# Shaping a minibinder against a bacterial MOSC domain protein

The starting design is a 63-residue minibinder with two helices joined by a loop. It sits mostly against surface loops of its target, a bacterial MOSC domain-containing protein.

Target sequence: MSEQLVGKVLAIALRDADKTVMHEVADATAIENGGLVGDPPSSPDRGVTLLASGQWKLVTDQLGANLPWWTRRANVLVEADSLAHLIGRRVQIGNVELLVIAETKPCGLMDKLHNGLRAALAPDVRAGVYGRVVKAGSFRIGDAVTLV

Starting binder: MSEEEIISLGIAYYREALRNALNGIDGEDEPLTPAQRRKRIRESRRIIRELLAERRAVRRAAQ

Predicted complex (target, then binder):
């Protein structure tokens, strides 16, 4: 069996009506071919977005800023150095399975949230990755993130 | 959470997605192109139909 540990869920966030903030939750439910319950619906390939804690630390260190991780507007903070190697692979998080599609490239909103944030997120897949939910289910803070 | 509960959450999710697409927007109120709108309407309707059928089957199996 090649179930390889990637990291663990450190935090989970859902989008608010105010695009400048998100709210954290202890657990979430993912909808097959959709996103997280409570998040606004997204395209199927972009159901859930993941951010590596190690990459976020590099971003905030570079900026000299104390920004909450959800300033990136990602759903799941994963305890890991990088998530780049997940692209094209299936991962399991609790009862949920994702097919990781690509890097969540940062957009102009990032600079509106903090000057220089877009550029700081650009290298090394720092901006995180997004995935398609291929198996619906629930997950929570502390759940392992594993390669299937 | 039970299989039926997850299916019901999926139906609600896709009903919201369909409502947004009919209004010409995505979940963040950003405008869709006509092609994106048509695709999202078609996909949401199909998925809702499939989930409703699955829920009926699960309910029958539980009775």
């Amino acid at each position: 069996m090649s179930e390889q540990l990637v990291g663990k869920v450190l935090a989970i966030a859902l989008r608010d009506a105010d695009k400048t903030v998100m709210h954290e939750v202890a657990d979430a439910t993912a909808i097959e071919n959709g996103g997280l319950v409570g998040d606004p619906p997204s395209s199927p390939d972009r159901g859930v977005t993941l951010l590596a804690s190690g990459q976020w630390k590099l971003v905030t260190d570079q900026l000299g800023a104390n920004l909450p991780w959800w300033t990136r507007r990602a759903n799941v903070l994963v305890e890991a150095d990088s998530l780049a190697h997940l692209i094209g692979r299936r991962v399991q998080i609790g009862n949920v399975e994702l097919l990781v599609i690509a890097e969540t490239k940062p957009c102009g909103l990032m600079d509106k949230l903090h000057n220089g944030l877009r550029a700081a997120l650009a290298p090394d897949v720092r901006a995180g990755v997004y995935g398609r939910v291929v198996k619906a289910g629930s997950f929570r803070i502390g759940d392992a993130v594993t390669l299937v | 959470m039970s299989e039926e509960e997850i299916i019901s959450l999926g139906i609600a999710y896709y009903r919201e997605a369909l409502r947004n697409a009919l209004n010409g927007i995505d979940g963040e109120d950003e405008p869709l192109t006509p092609a994106q709108r048509r695709k999202r309407i078609r996909e949401s309707r199909r998925i809702i139909r499939e989930l409703l059928a699955e829920r009926r089957a699960v309910r029958r199996a539980a009775q």

On the binder's first helix, L9 rests against target V37, while E16 and A17 meet target P41. Binder Y13 and Y14 both contact target I31 and hydrogen bond to nearby backbone. In the binder's loop, E28 forms salt bridges with target R15 and R73, and E30 with target K19. The second helix sets R40 against target S43.

All structures and binding effects here are computed, and confirming them would take experiments. Each candidate is built on the best design so far, called the parent, and compared with it.

## E28Q

After E28Q, the binder is predicted to bind about as well as the parent. The loop glutamate pairs with target R15 and R73, whereas glutamine only brushes them. The charge therefore looks dispensable when a polar side chain of similar length remains. The parent keeps E28.

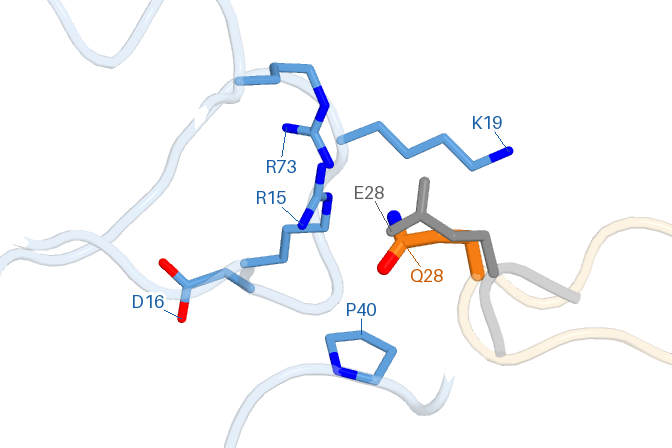
E28Q, with the old side chain in gray, the new one in orange, and target R15, K19 and R73 in blue. Here and below, any dashes link polar atoms that lie close in one sampled model; the text follows the consensus of the predictions, so the two can differ.

## I47Y

I47Y seems to help predicted binding. Isoleucine at this second-helix position makes no lasting contact, but tyrosine reaches target N33, probably extending the interface. This candidate becomes the parent.

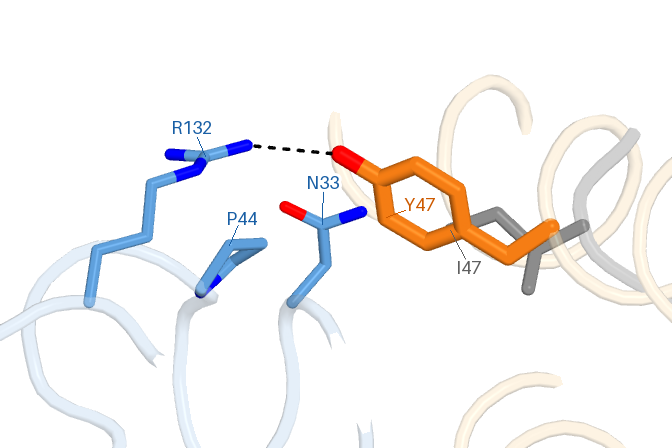
I47Y beside target N33, P44 and R132.

## E43Y

The binder with E43Y is expected to match the parent. Both side chains lean on target P44 from the second helix, so the aromatic ring apparently adds little. E43 stays.

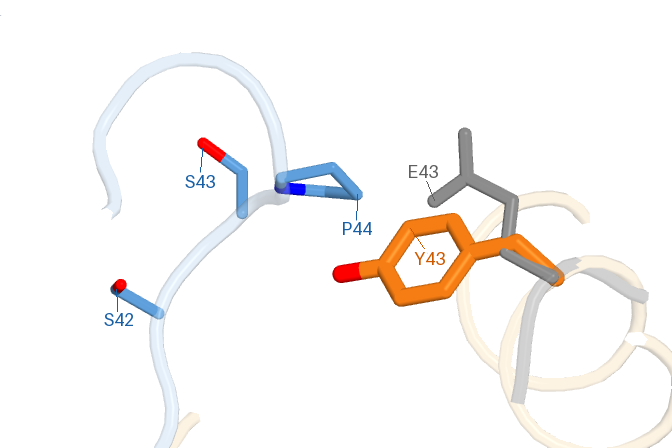
E43Y with target S42, S43 and P44.

## G10F

After G10F, computed affinity falls far below the parent's. This first-helix glycine lies just within reach of target I31, and with phenylalanine the binder has no reliable placement. There is probably no room for a ring where the helix approaches so closely.

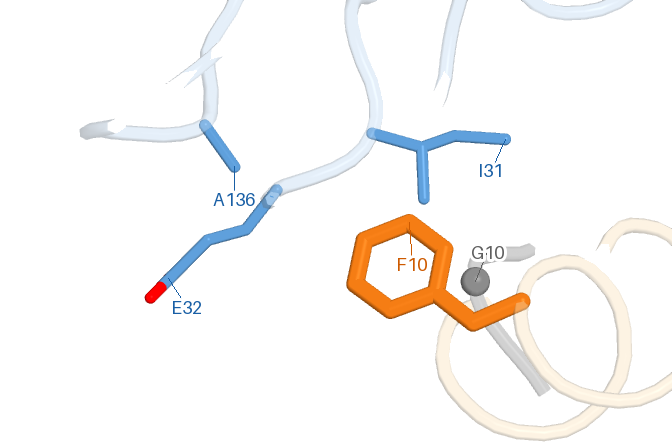
G10F near target I31, E32 and A136.

## E16D and E30P

Together, E16D and E30P seem to hurt predicted binding badly. In the parent, E16 lies against target P41 and E30 pairs with target K19, while the candidate finds no dependable fit. Aspartate shortens the first side chain, and proline removes a charge and constrains the loop. Either could be responsible.

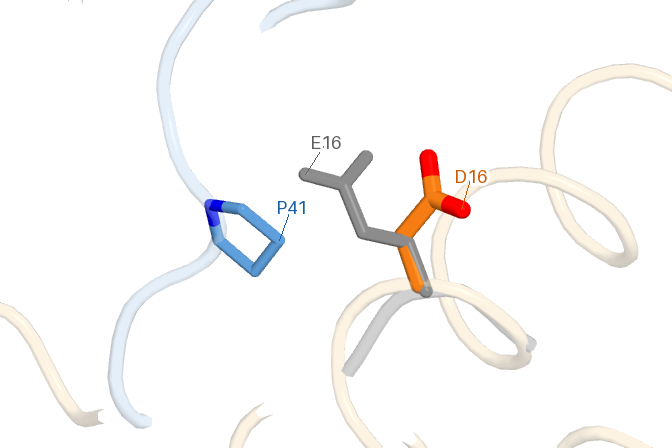
E16D next to target P41.

## Y14N and E43L

The binder with Y14N and E43L is predicted to underperform the parent by a wide margin. The parent's Y14 covers target I31, N33 and G34 and bonds to their loop's backbone, while its E43 meets target P44. The candidate's placement is uncertain. Losing the large ring is the likelier cause, since binder position 43 tolerates tyrosine, but neither change is tested alone.

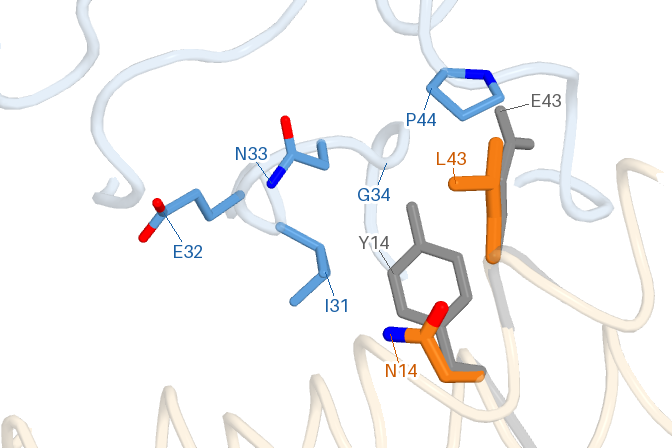
Y14N and E43L laid onto the parent's pose, with target I31, N33, G34 and P44.

## N20R

After N20R, the binder shows a predicted gain in affinity. Both asparagine and arginine only graze target P41 from the first helix, and binder E28 loses a contact with target P40, so the contacts do not explain the gain. R20 is carried forward.

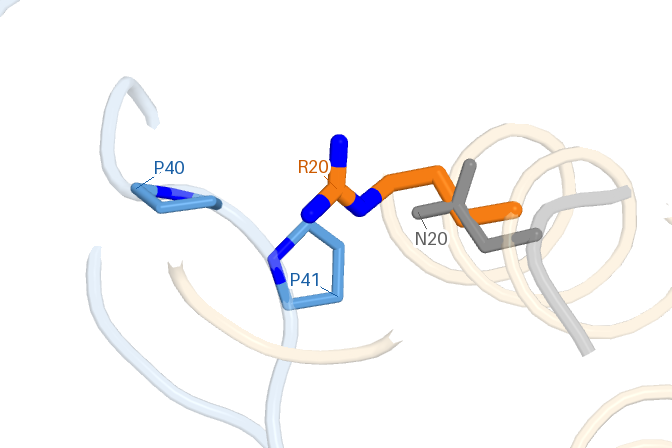
N20R alongside target P40 and P41.

## Y13E

Y13E appears very damaging to modelled binding. Tyrosine nestles among target I31, G34, G35 and P41 and hydrogen bonds to the G35 backbone. With glutamate, no convincing complex emerges, plausibly because a charged group suits this largely nonpolar site poorly.

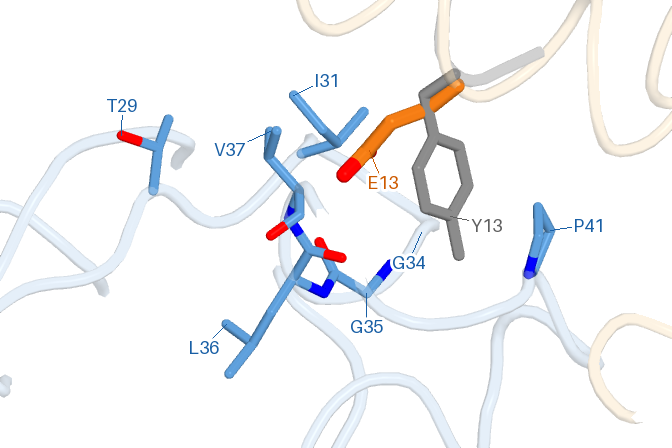
Y13E laid onto the parent's pose, among target I31, G34, G35 and P41.

## E28S

The binder with E28S is expected to underperform the parent. Glutamate lies along target R15 and forms salt bridges with it and R73, while serine merely skims target R15 and K19. Since glutamine is tolerated in an earlier parent, lost reach may matter more than lost charge.

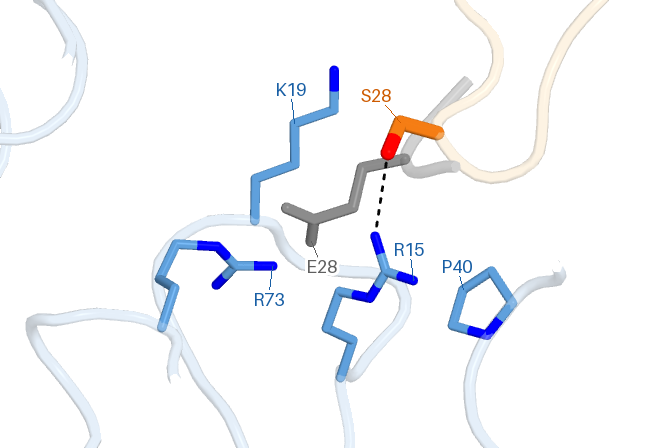
E28S facing target R15, K19 and R73.

## L9N

After L9N, predicted affinity drops steeply. Both side chains touch target V37 from the first helix, and binder E28 regains target P40, so contacts alone do not account for the drop. A polar amide is probably a poor substitute for leucine against a hydrophobic valine.

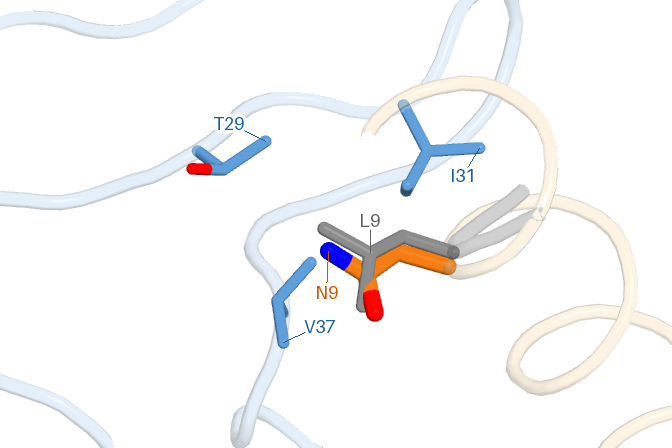
L9N with target T29, I31 and V37.

## G27D and E28D

G27D with E28D seems to hurt computed binding severely. The parent's G27 makes a backbone hydrogen bond with target P41, and its E28 engages target R15 and R73. The candidate cannot be placed with confidence. The loop may need glycine's flexibility or glutamate's length, and the pairing cannot separate the two.

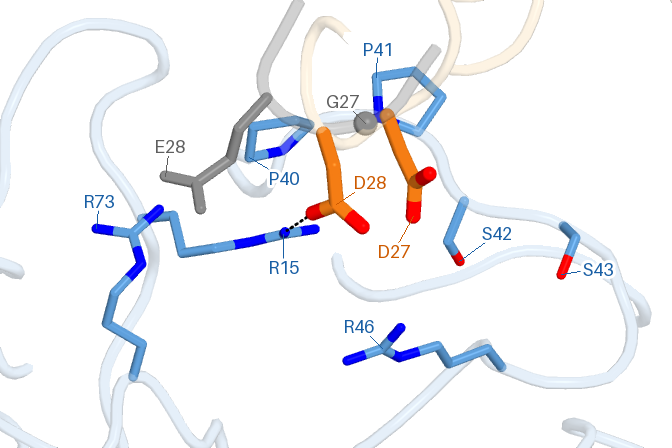
G27D and E28D near target R15, P41, S42 and R73.

## I6L and Y47E

The binder with I6L and Y47E is predicted to outbind the parent. On the first helix, leucine settles against target A136 and G137, which isoleucine only brushes. On the second, tyrosine's contact with target N33 and its hydrogen bond to target R132 give way to a glutamate hydrogen bond with N33. Binder E43 also leaves target P44. Either change could supply the gain, and both enter the new parent.

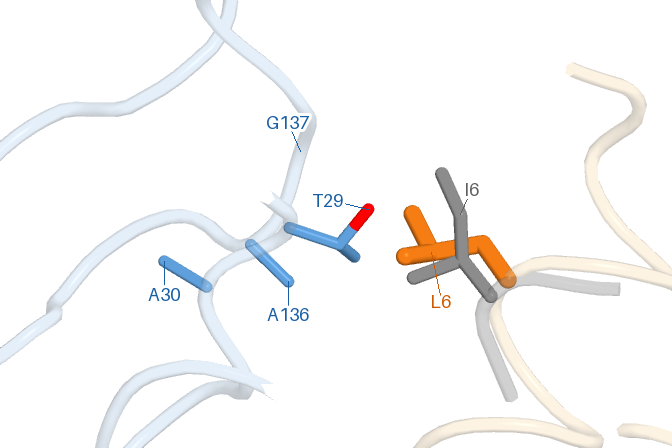
I6L beside target T29, A136 and G137.

## Y13H and E28D

After Y13H and E28D, the binder shows a large loss in computed affinity. Histidine keeps the bond to target G35 but loses target G34. Aspartate keeps the salt bridges but gives up close packing with target R15 and K19 and a backbone bond to K19. Binder L6 also loses target G137, and binder E47 its bond to target N33. The two smaller side chains may together loosen the fit.

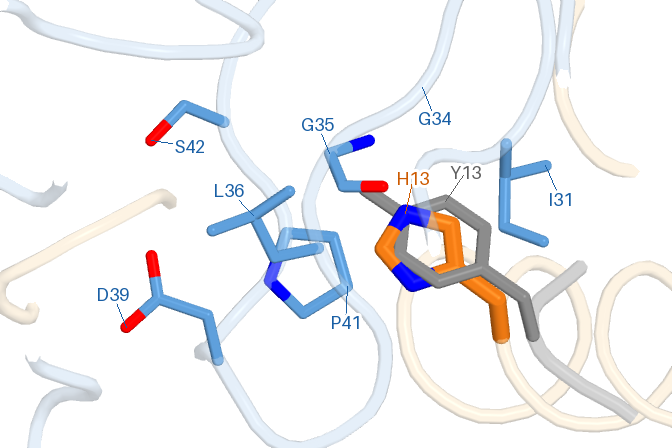
Y13H among target I31, G34, G35 and P41.

## Y13W

Y13W seems to weaken predicted binding. Tryptophan keeps tyrosine's packing partners, and binder R20 moves against target P41, but the ring's hydrogen bond shifts from the backbone of target G35 to that of L36. The site appears to accommodate a larger ring while preferring tyrosine's shape and hydroxyl.

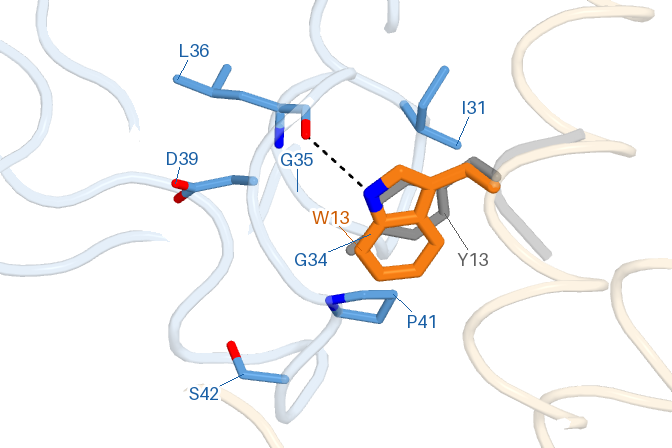
Y13W with target I31, G35, L36 and P41.

## D26N and R40Q

The binder with D26N and R40Q is expected to fall short of the parent. D26 in the loop and R40 on the second helix both touch target S42, with R40 bonding to its backbone. Neither replacement holds a contact, and binder G27 loses its bond to target P41. New contacts from binder Y13 to target S42 and binder R20 to target P41 apparently do not compensate.

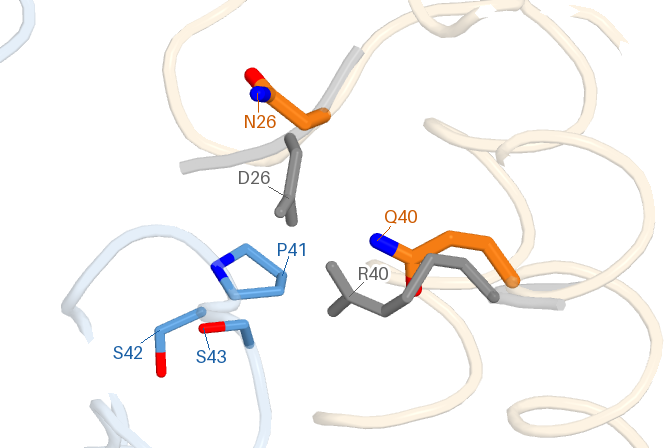
D26N and R40Q around target P41, S42 and S43.

## D26Q and E28D

After D26Q and E28D, modelled affinity declines. Glutamine lets go of target S42, and aspartate retains only the salt bridges to target R15 and R73. Binder R20 gains contact with target P41, but binder G27 loses its bond there. The loop seems less well seated, through either change or both.

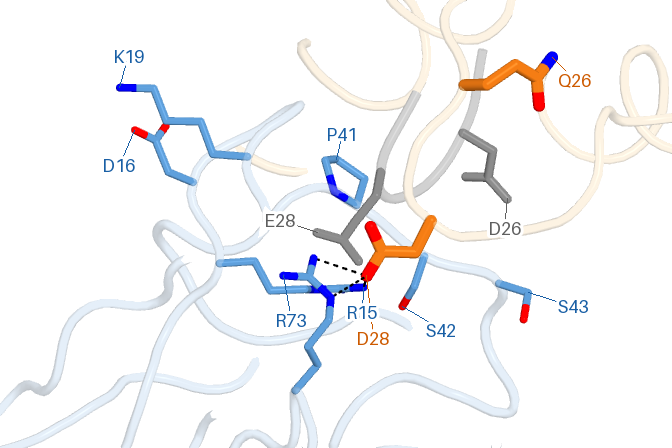
D26Q and E28D with target R15, K19, S42 and R73.

## R20V

R20V appears to cost predicted affinity. Arginine sits at the fringe of target P40 and P41, where valine keeps no contact. Binder L9, E16 and D26 lose target V37, P41 and S42 respectively, though binder D29 gains a salt bridge with target R73. The effect may be indirect, as branched valine suits helices less well than arginine.

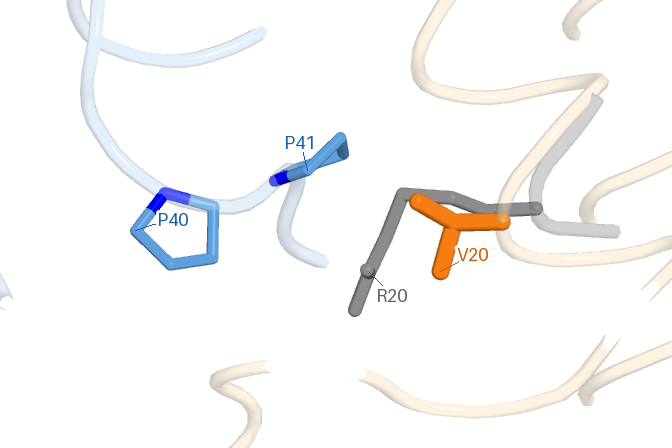
R20V near target P40 and P41.

## Y13I

The binder with Y13I is predicted to trail far behind the parent. Tyrosine spans target I31 to P41 and bonds to target G35, whereas the isoleucine candidate has no well-defined position. Hydrophobicity without a ring or hydroxyl seems insufficient here.

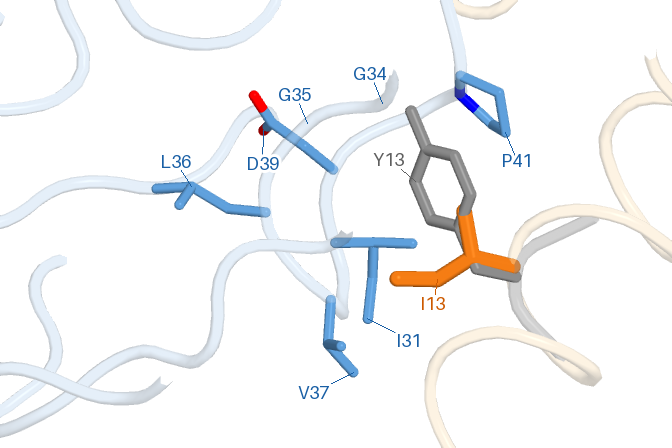
Y13I laid onto the parent's pose, beside target I31, G34, G35 and P41.

## The design with I6L, N20R and I47E

The best design overall carries I6L, N20R and I47E, the last by way of tyrosine. It is predicted to bind far better than the start, with a confidently modelled interface.

Final binder: MSEEELISLGIAYYREALRRALNGIDGEDEPLTPAQRRKRIRESRREIRELLAERRAVRRAAQ

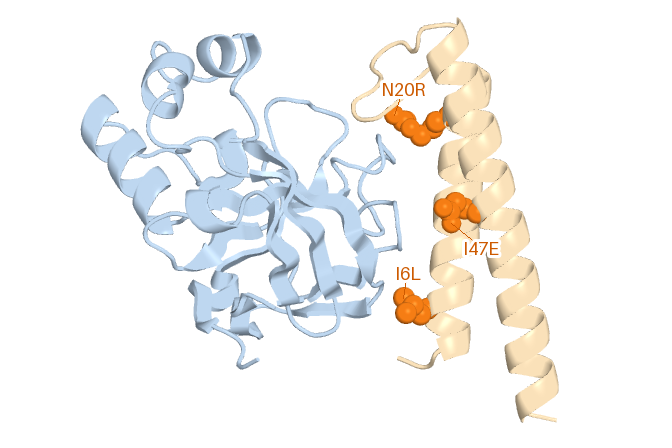
The final complex, with the target in pale blue, the binder in pale orange, and side chains that differ from the start as orange spheres.

## What this target wants from a binder

The predictions favor a first helix fitted closely to the target's stretch from I31 to P41. Binder position 13 does best with tyrosine, which combines ring packing with a hydrogen bond to target backbone. Y14 appears to work similarly, though its evidence comes from a paired change. The binder also benefits from a hydrophobic leucine at 9, a tiny glycine at 10 and, for less clear reasons, arginine at 20.

In the binder's loop, the predictions favor a long polar side chain at 28, facing target R15 and R73. Paired changes support keeping binder D26, G27 and R40 around target P41 and S42, and combining binder L6 against target A136 and G137 with binder E47 at target N33.

The changes to avoid in the binder are bulk at 10, a polar amide at 9, replacing tyrosine at 13, valine at 20 and a short side chain at 28.